Client: An antibody gains by burying a protein's nonpolar surface, but pays for every charged or polar group it strips of water without supplying a partner. How does that trade play out on the putative 60S ribosomal protein L30 from Entamoeba?

The target sequence is MSSTKQAKKTQEGVNSKLALVTKSGKYVLGTKATLKTIRDGKSKLVIISSNCPPLERAKIEYYAVLAKVQVVHYAGSNVDLGTACGRYFAVSVLSIIDGGDSDILKASE

The starting antibody Fv is VH: EVQLQQSGAELVRAGSSVKMSCKASGYTFTYYHMNWVKQRPGQGLEWIGYIYPGSGETKYNEKFKGKTTLTVDKSSSTAYMQLRSLTSEDSAVYFCARALKTDLFIFMDYWGQGTTLTVSS VL: DIQMTQTTSSLSASLGDRVTISCRASQDISNKLNWYQQKPDGTVKLLIYYTVLLDSGVPSRFSGSGSGTDYSLTISNLEQEDIATYFCQQGGSSPYTFGGGTKLEIK

This is the structural model for those sequences.
């Protein structure tokens, strides 16, 4: 089975979970705000778009690894991620602080 | 609390296949890579490969390609490793281990208890 | 493949000692080096990731250092519970190879 088709299904699931986070949770958008949440220990999950600029991607990943914050590599572009967050602008990176009603942070079982 | 519970010890004949399991709990199964590691008696550790349950993507150590197949069942949060064409060289303890992975770095922060495989003639 | 070498396969030390375990990579791994502890009962846990970062719950008497190809794990004030085998691993490129291990015993 093609991994590309499975990645698309996973992205659609992430989009619906992100929509709930934007309604009922806490999150920040952009590189600076994301780094602050990692540094402050508030970040529960970081999502990075497929076309995030390489230097910004490396910086976010570095600090997230140091803090043991999981990074999800979103299959879509920063335009797609922005749209999933209900925004009219591109979003290359975001940090979820509280999932609210979303199960985006939900543990198995 | 993150837990990885592996299936019990196996005694199998050479030439056969075996499938062992690793059941994950306490975290979002689809967000972390699941790795498998081999340890022969009195020897070190060998990385076999990983599977990313979110996409089904696998990566194998070339040494183990053809020997192993990694799969997952997302509904039960269980990872599986199948070993085929077993020989005495396959007798070992096999670990599953959850990893945090970026494009540049991986480390395995929670390990299962290991499954002992003994291959007899 | 990157070879990870732990030249000391076993060592003995006294309680309270300072112990250093070495690990060498066959090429520069840019600090992408992890340390694992395997207790005598076979259980494995992460001690240190990215050369210097202690995993949650690991005692501060464990520390890591190094760069390039040369890395070390240091245990200060050795305790009975530190009887284990210690493995380094490079996490930078597949296959993610381990060192051969260093078994630590208490005199």
């Amino acid at each position: 089975m093609s991994s590309t088709k499975q990645a698309k299904k996973t992205q659609e699931g992430v989009n619906s979970k992100l929509a709930l986070v934007t309604k009922s949770g806490k999150y920040v958008l952009g590189t600076k705000a994301t780094l602050k949440t990692i540094r402050d220990g508030k970040s529960k999950l970081v999502i990075i778009s497929s076309n995030c600029p390489p230097l910004e991607r490396a910086k976010i990943e570095y600090y997230a690894v140091l803090a043991k914050v999981q990074v999800v590599h979103y299959a879509g572009s920063n335009v797609d991620l922005g749209t999933a967050c209900g925004r009219y602008f591109a979003v290359s990176v975001l940090s979820i602080i509280d999932g609210g009603d979303s199960d985006i942070l939900k543990a198995s079982e | 609390e993150v837990q990885l519970q592996q299936s019990g010890a196996e005694l199998v004949r050479a030439g056969s296949s075996v499938k062992m399991s690793c059941k994950a709990s306490g975290y979002t199964f689809t967000y972390y890579h699941m790795n498998w590691v081999k340890q022969r008696p009195g020897q070190g550790l060998e990385w076999i490969g990983y599977i990313y349950p979110g996409s089904g993507e696998t990566k194998y150590n070339e040494k183990f390609k053809g020997k192993t197949t990694l799969t997952v069942d997302k509904s039960s949060s269980t990872a599986y490793m199948q070993l085929r064409s077993l020989t005495s060289e396959d007798s070992a303890v096999y670990f599953c281990a959850r990893a945090l992975k970026t494009d540049l770095f991986i480390f395995m922060d929670y390990w299962g208890q290991g499954t002992t495989l003994t291959v007899s003639s | 493949d990157i070879q990870m070498t732990q030249t000391t396969s076993s060592l003995s030390a006294s309680l309270g000692d300072r112990v250093t375990i070495s690990c060498r990579a066959s090429q520069d791994i840019s600090n992408k080096l992890n340390w694992y502890q395997q207790k005598p009962d076979g259980t494995v846990k992460l001690l240190i990731y990215y050369t210097v970062l202690l995993d949650s719950g690991v005692p501060s008497r464990f520390s890591g250092s190094g760069s390039g190809t040369d890395y070390s794990l240091t245990i200060s004030n050795l305790e009975q519970e530190d009887i284990a085998t210690y493995f380094c691993q490079q996490g930078g490129s597949s296959p993610y190879t381990f060192g051969g291990g260093t078994k630590l015993e208490i005199k």

Consultant: The structures here are computed, and every judgment of binding is inferred from them, with nothing measured. Antibody residues are marked HC for heavy chain or LC for light chain, numbered sequentially along each; unmarked residues are the target's. Each variant is compared with the working design, the best so far. Initially that is the starting Fv, which has no reliable modelled placement.

Client: What happens with asparagine in place of HC Phe29, alanine in place of HC Tyr31 and tryptophan in place of HC Phe105?

Consultant: The variant comes out behind in the prediction. It removes two rings from CDR-H1 and enlarges one in CDR-H3, but neither design docks convincingly, so contacts cannot explain the loss.

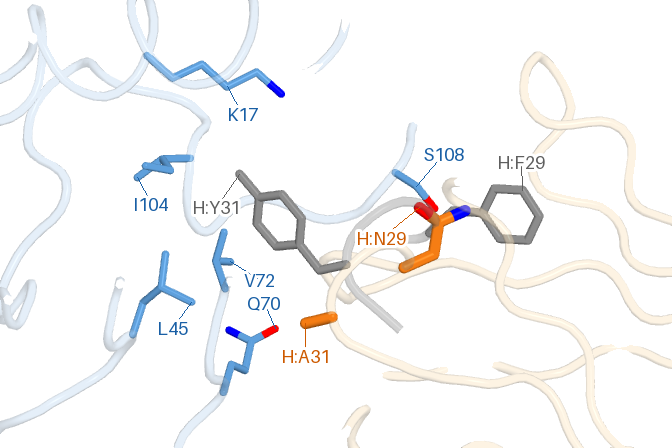
Alanine in place of HC Tyr31 and asparagine in place of HC Phe29 are shown with Leu45, Gln70 and Ser108, with old side chains gray, new ones orange and target residues blue. The close-ups each come from a single predicted structure, whose polar contacts are dashed; the description keeps to bonds found in a majority of the models.

Client: And tryptophan in place of HC Tyr31, alone?

Consultant: It underperforms in silico. The larger ring offers more surface to bury, yet the Fv still finds no definite position.

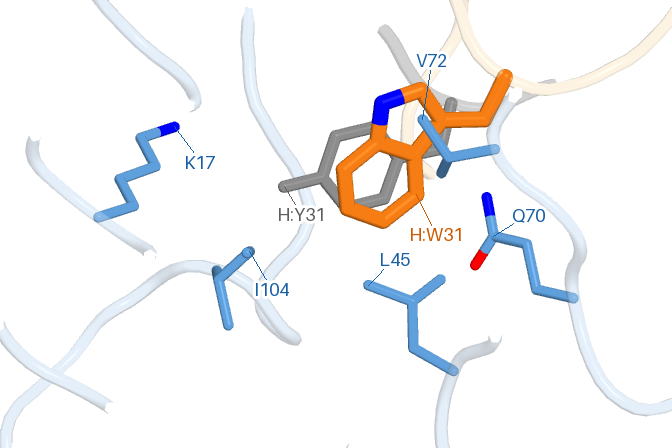
Tryptophan in place of HC Tyr31 is shown with Leu45, Gln70 and Val72.

Client: What about methionine in place of HC Lys101?

Consultant: Predicted affinity increases, and this becomes the working design. A credible complex appears, with HC Met101 in CDR-H3 just grazing Val65. So light a contact explains little; the benefit may come from shedding a charge that is costly to bury.

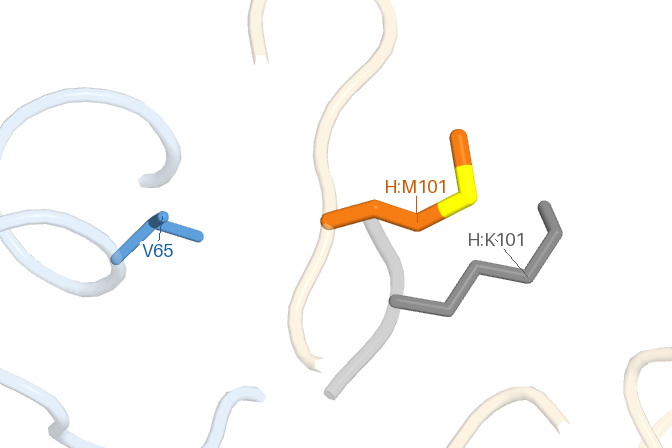
Methionine in place of HC Lys101 is shown with Val65.

Client: On that background, how does tryptophan in place of HC Tyr31 fare?

Consultant: It comes out behind in the prediction. The tyrosine rests against Leu45, Gln70 and Val72, with a backbone hydrogen bond to Gln70. With tryptophan the placement becomes uncertain again, so this fragile arrangement may not accommodate the extra bulk.

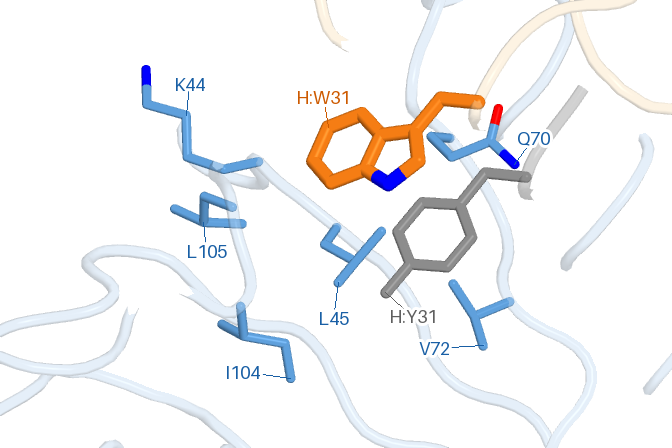
Tryptophan in place of HC Tyr31 is shown with Leu45, Val72 and Ile104.

Client: What does leucine in place of HC Gly54 do?

Consultant: It outperforms in silico and is kept. The CDR-H2 glycine has no lasting contact, whereas leucine lies against Thr10 and hydrogen-bonds to it through the backbone. Elsewhere, HC Gly26 gains a backbone bond with Ser108, and HC Leu104 meets Ala58. The added foothold plausibly steadies the whole interface.

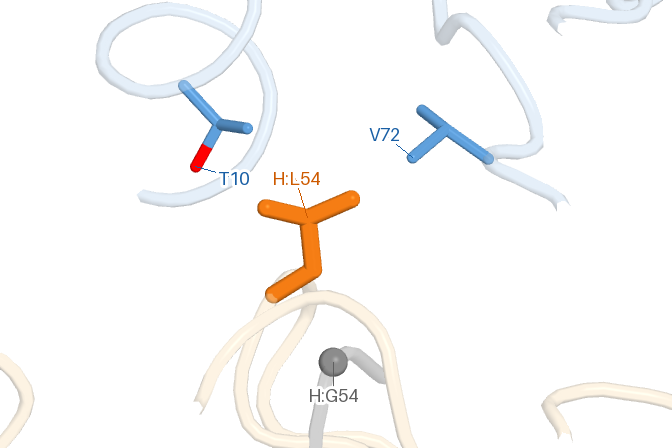
Leucine in place of HC Gly54 is shown with Thr10 and Val72.

Client: Take serine in place of HC Tyr31, valine in place of HC Tyr32 and methionine in place of HC Leu54.

Consultant: Predicted affinity decreases sharply, and no dependable complex remains. HC Tyr31 had covered Leu45, Gln70 and Val72 and bonded to the Ile104 backbone, HC Tyr32 had leaned on Gln70, and HC Leu54 on Thr10. Losing both rings is a likely cause, though the mutations cannot be separated.

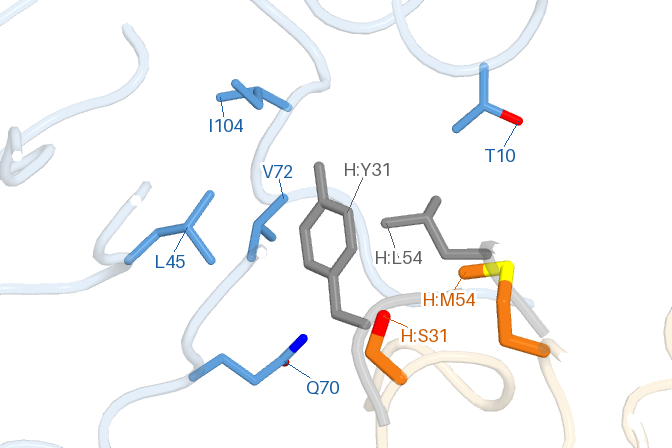
Serine in place of HC Tyr31 and methionine in place of HC Leu54 are shown with Thr10, Leu45 and Val72.

Client: With HC Leu54 present, what about tryptophan in place of HC Tyr31?

Consultant: The variant underperforms in silico. Tryptophan retains Leu45, Val72 and the bond to the Ile104 backbone, reaches Val14 and Ile104, and trades packing on Gln70 for a backbone hydrogen bond. These richer contacts do not account for the loss.

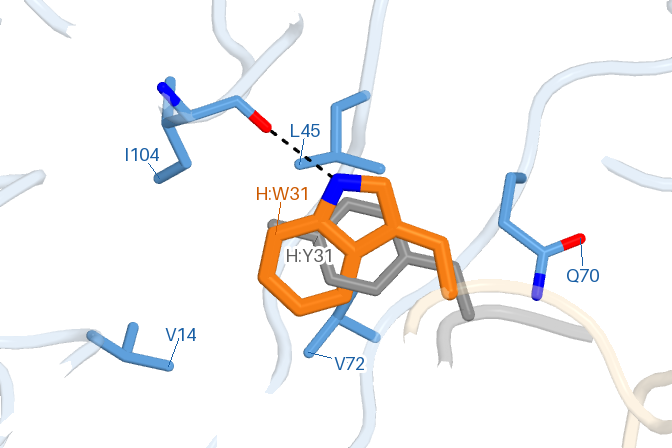
Tryptophan in place of HC Tyr31 is shown with Val14, Leu45 and Ile104.

Client: Consider leucine in place of HC Phe29, tryptophan in place of HC Tyr32 and phenylalanine in place of LC Tyr50.

Consultant: That comes out far behind in the prediction. HC Trp32 adds a hydrogen bond to Gln70, but HC residues 26 and 29 lose their backbone bonds to Ser108. In CDR-L2, LC Phe50 still contacts Tyr62 and Leu66, without the hydroxyl that bonded to Tyr62. The lost polar links may outweigh the new one.

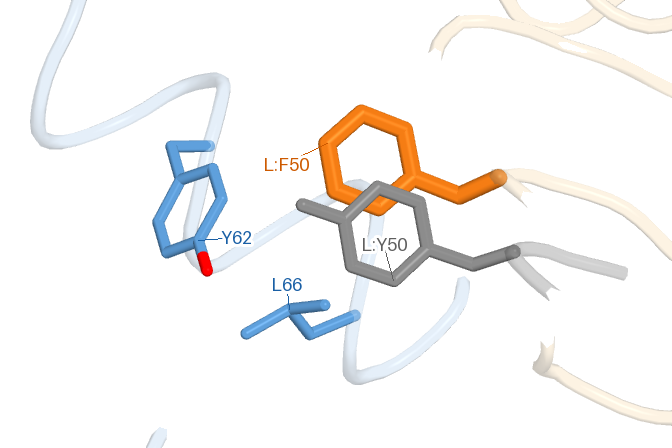
Phenylalanine in place of LC Tyr50 is shown with Tyr62 and Leu66.

Client: And lysine in place of HC Met101, with isoleucine in place of HC Leu104?

Consultant: Predicted affinity decreases. Lysine sits against His73 as methionine does, isoleucine shifts from Ala58 and Glu61 to Glu61 and Tyr62, and HC Phe105 leaves Val65. The restored charge is the natural suspect, given the earlier gain on removing it.

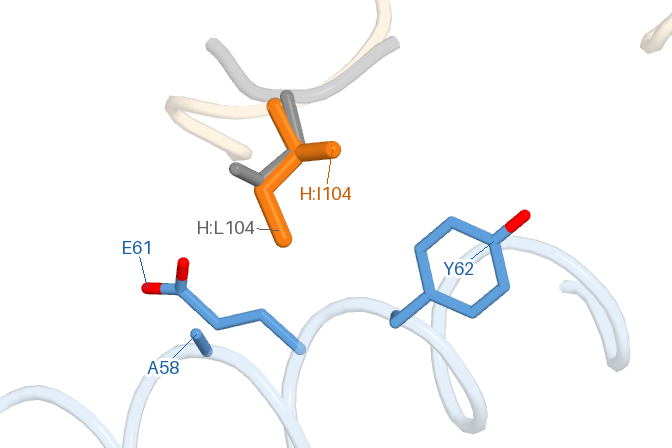
Isoleucine in place of HC Leu104 is shown with Ala58, Glu61 and Tyr62.

Client: What comes of phenylalanine in place of HC Tyr27 and asparagine in place of HC Tyr31?

Consultant: The pair underperforms badly in silico, leaving the binding position unresolved. HC Tyr27 holds Ser108 through its backbone, which phenylalanine could also do. Suspicion therefore falls more on asparagine, a small, polar cover for Leu45 and Val72.

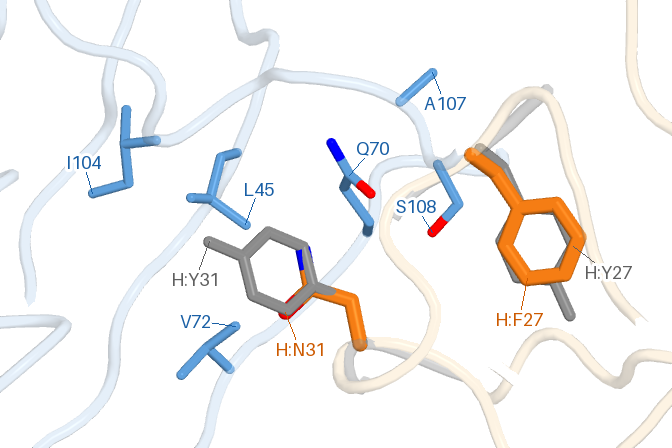
Asparagine in place of HC Tyr31 and phenylalanine in place of HC Tyr27 are overlaid on the earlier design's pose with Leu45, Val72 and Ser108.

Client: How about glutamate in place of HC Asp103?

Consultant: It comes out behind in the prediction. The longer CDR-H3 side chain forms a salt bridge with Arg57, its backbone bonds to Glu61, and HC Tyr32 gains a bond to Gln70. Like aspartate, though, it stays near the negative Glu61. Repulsion and dehydration may offset the gains, but the contacts leave this unsettled.

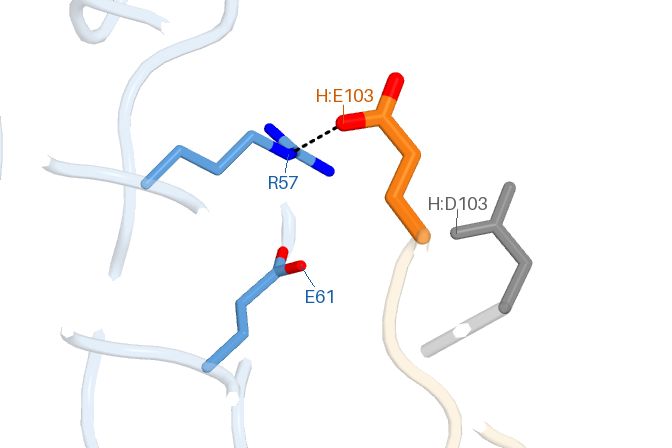
Glutamate in place of HC Asp103 is shown with Arg57 and Glu61.

Client: Suppose we have glutamate in place of HC Thr30, tryptophan in place of HC Tyr31 and phenylalanine in place of HC Tyr32.

Consultant: Predicted affinity increases, and all three enter the working design. Where threonine had no stable partner, glutamate forms a salt bridge with Lys17. Tryptophan again spans Val14, Leu45, Val72 and Ile104, while phenylalanine stays on Gln70. A bond to Ser108 passes from HC Ser77 to HC Ala24, and HC Leu104 leaves Ala58. Since tryptophan alone lost ground, its neighbours probably matter, though neither is isolated.

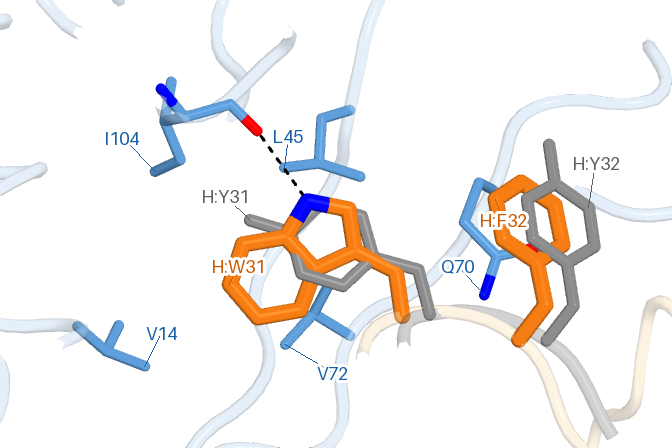
Tryptophan in place of HC Tyr31 and phenylalanine in place of HC Tyr32 are shown with Val14, Leu45 and Gln70.

Client: What of lysine in place of HC Leu100 and tryptophan in place of LC Tyr49?

Consultant: Predicted affinity decreases steeply, with no trustworthy docking. HC Leu100 had nestled against Lys68 and Gln70, so lysine could bring like charges together. LC Tyr49, in the framework, only brushes Val65, Leu66 and Lys68, but a larger ring might crowd them.

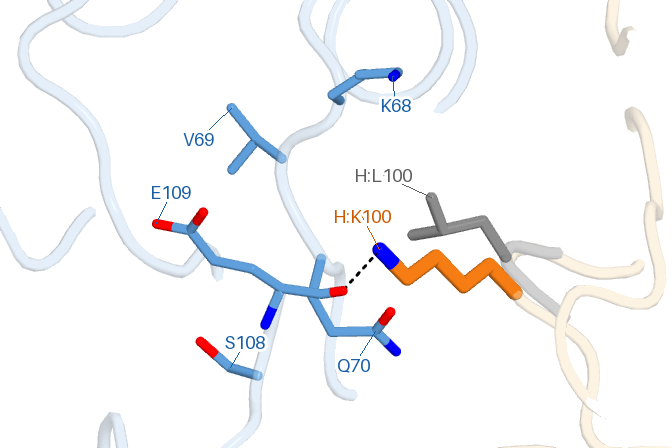
Lysine in place of HC Leu100 is shown with Lys68 and Gln70.

Client: And leucine in place of HC Gly26, with tyrosine in place of HC Asp109?

Consultant: The variant falls far behind in the prediction. HC Leu26 preserves the backbone bond with Ser108. In CDR-H3, HC Tyr109 still touches Lys68 but cannot make aspartate's salt bridge. That is the visible loss, although replacing a flexible glycine could also strain CDR-H1.

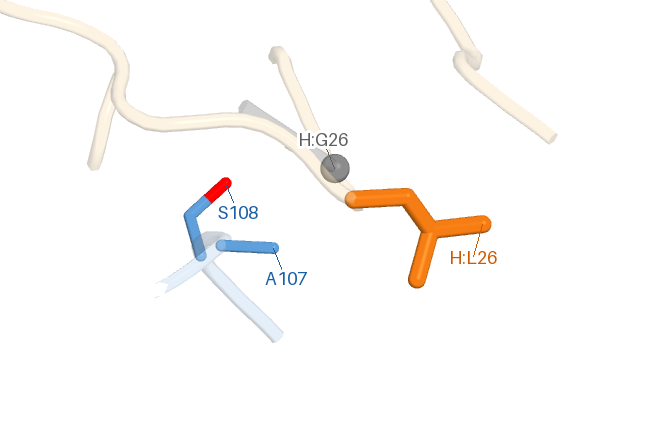
Leucine in place of HC Gly26 is shown with Ala107 and Ser108.

Client: How do alanine in place of HC Gly26, aspartate in place of HC Thr102 and phenylalanine in place of LC Tyr50 perform?

Consultant: They underperform heavily in silico, and the complex loses definition. HC Thr102 had lain against Glu61 and Val65, an unwelcoming spot for a negative charge. The mutations at the Ser108 contact and the ring over Tyr62 and Leu66 may contribute too.

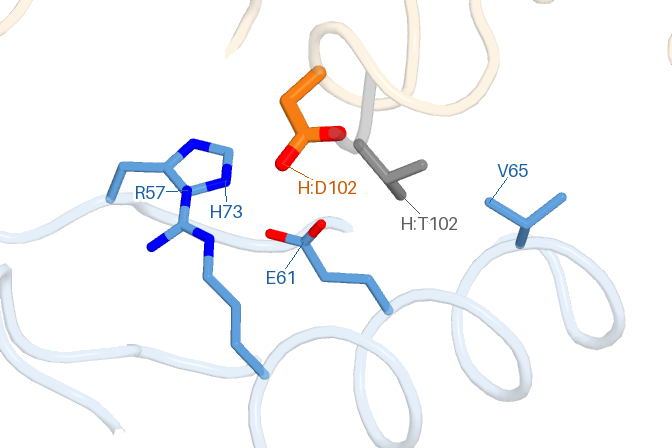
Aspartate in place of HC Thr102 is overlaid on the earlier design's pose with Glu61 and Val65.

Client: What about asparagine in place of HC Tyr27 and glutamine in place of HC Phe107?

Consultant: There is a large decrease in predicted affinity. HC Asn27 keeps the backbone bonds to Ser108 and HC Gln107 still meets Lys68, while HC Ala24 loses its bond to Ser108. That small change hardly explains it; the two rings may help support their loops.

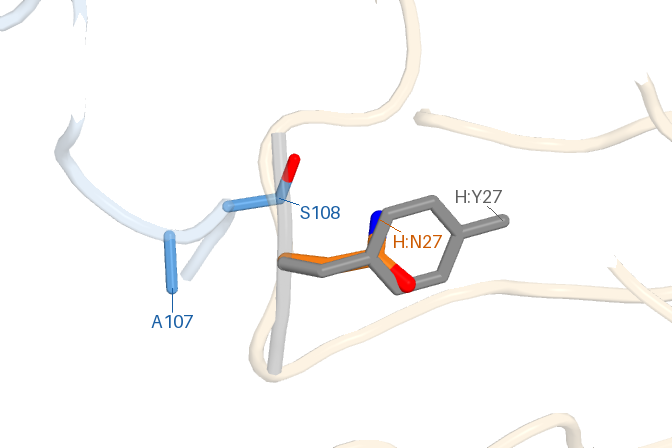
Asparagine in place of HC Tyr27 is shown with Ala107 and Ser108.

Client: And leucine in place of HC Phe32, with isoleucine in place of HC Leu100?

Consultant: This one comes out behind in the prediction. HC Leu32 remains on Gln70, and the Ser108 bond moves back from HC Ala24 to HC Ser77. HC Ile100, however, loses leucine's hold on Lys68 and Gln70, suggesting that branching nearer the backbone fits poorly here.

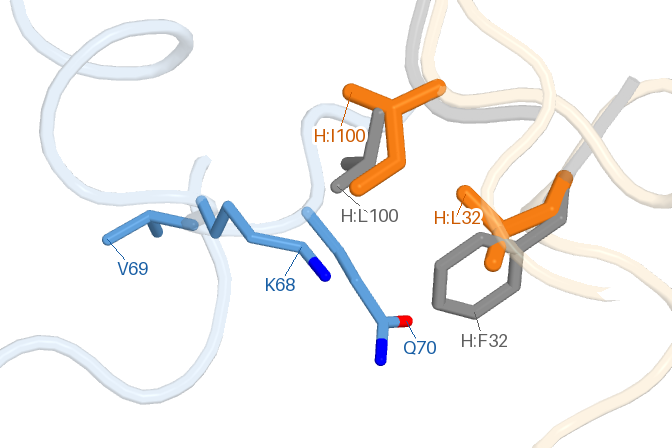
Isoleucine in place of HC Leu100 and leucine in place of HC Phe32 are shown with Lys68 and Gln70.

Client: What happens with asparagine in place of HC Tyr52 and isoleucine in place of HC Leu104?

Consultant: The variant outperforms in silico and is carried forward. In CDR-H2, asparagine gives up tyrosine's faint contact with Val71, Val72 and His73. Isoleucine settles against Glu61 and Tyr62, where leucine had lost steady contact. HC Leu100 and HC Phe107 gain Val65, and HC Thr102 swaps packing on Glu61 for a hydrogen bond, while HC Asp103 releases Arg57 and Glu61. CDR-H3 seems to seat better on the helix, but neither mutation can take sole credit.

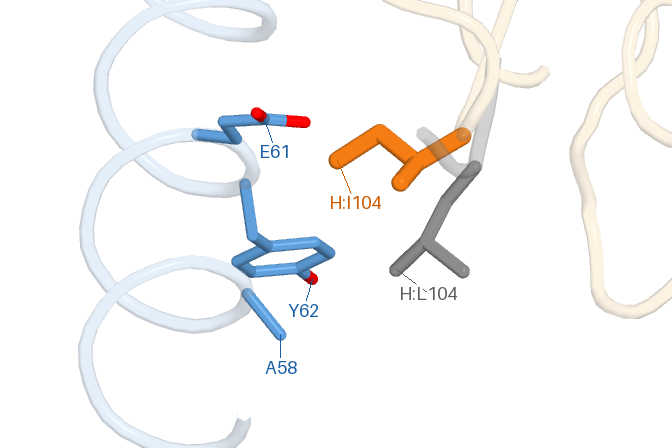
Isoleucine in place of HC Leu104 is shown with Ala58, Glu61 and Tyr62.

Client: Which design is best overall?

Consultant: That last one, which comes out far ahead of the start in the prediction and has a confidently modelled interface. It carries HC Glu30, HC Trp31, HC Phe32, HC Asn52, HC Leu54, HC Met101 and HC Ile104.

Its sequence is VH: EVQLQQSGAELVRAGSSVKMSCKASGYTFEWFHMNWVKQRPGQGLEWIGYINPLSGETKYNEKFKGKTTLTVDKSSSTAYMQLRSLTSEDSAVYFCARALMTDIFIFMDYWGQGTTLTVSS VL: DIQMTQTTSSLSASLGDRVTISCRASQDISNKLNWYQQKPDGTVKLLIYYTVLLDSGVPSRFSGSGSGTDYSLTISNLEQEDIATYFCQQGGSSPYTFGGGTKLEIK

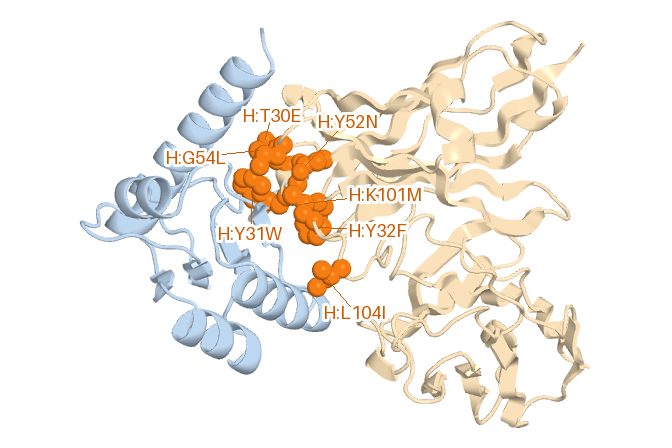
The whole final complex is shown with the target pale blue, the binder pale orange and side chains that differ from the start as orange spheres.

Client: So what does this target want from a binder?

Consultant: The predictions favor an aromatic ring at HC position 31 over the nonpolar patch around Leu45 and Val72, with tryptophan preferred only alongside HC Glu30 and HC Phe32. Nearby, the CDR-H1 backbone holds Ser108, and HC Leu54 covers Thr10.

Along the helix from Glu61 to Leu66, they favor mostly nonpolar side chains: HC Leu100, HC Ile104, HC Phe105 and HC Phe107, with uncharged HC Met101 by His73 and HC Thr102 bonding to Glu61. LC Tyr49 and LC Tyr50 combine packing on Leu66 with hydrogen bonds, and HC Asp109 and LC Asp55 pair with Lys68.

They disfavor lysine at HC position 101 and a longer acid at HC position 103. On evidence from combined mutations only, they also discourage small residues at HC position 31, new charges beside like ones, and replacing HC Gly26, HC Tyr27, HC Asp109 or LC Tyr50. Extra contacts alone do not ensure higher predicted affinity.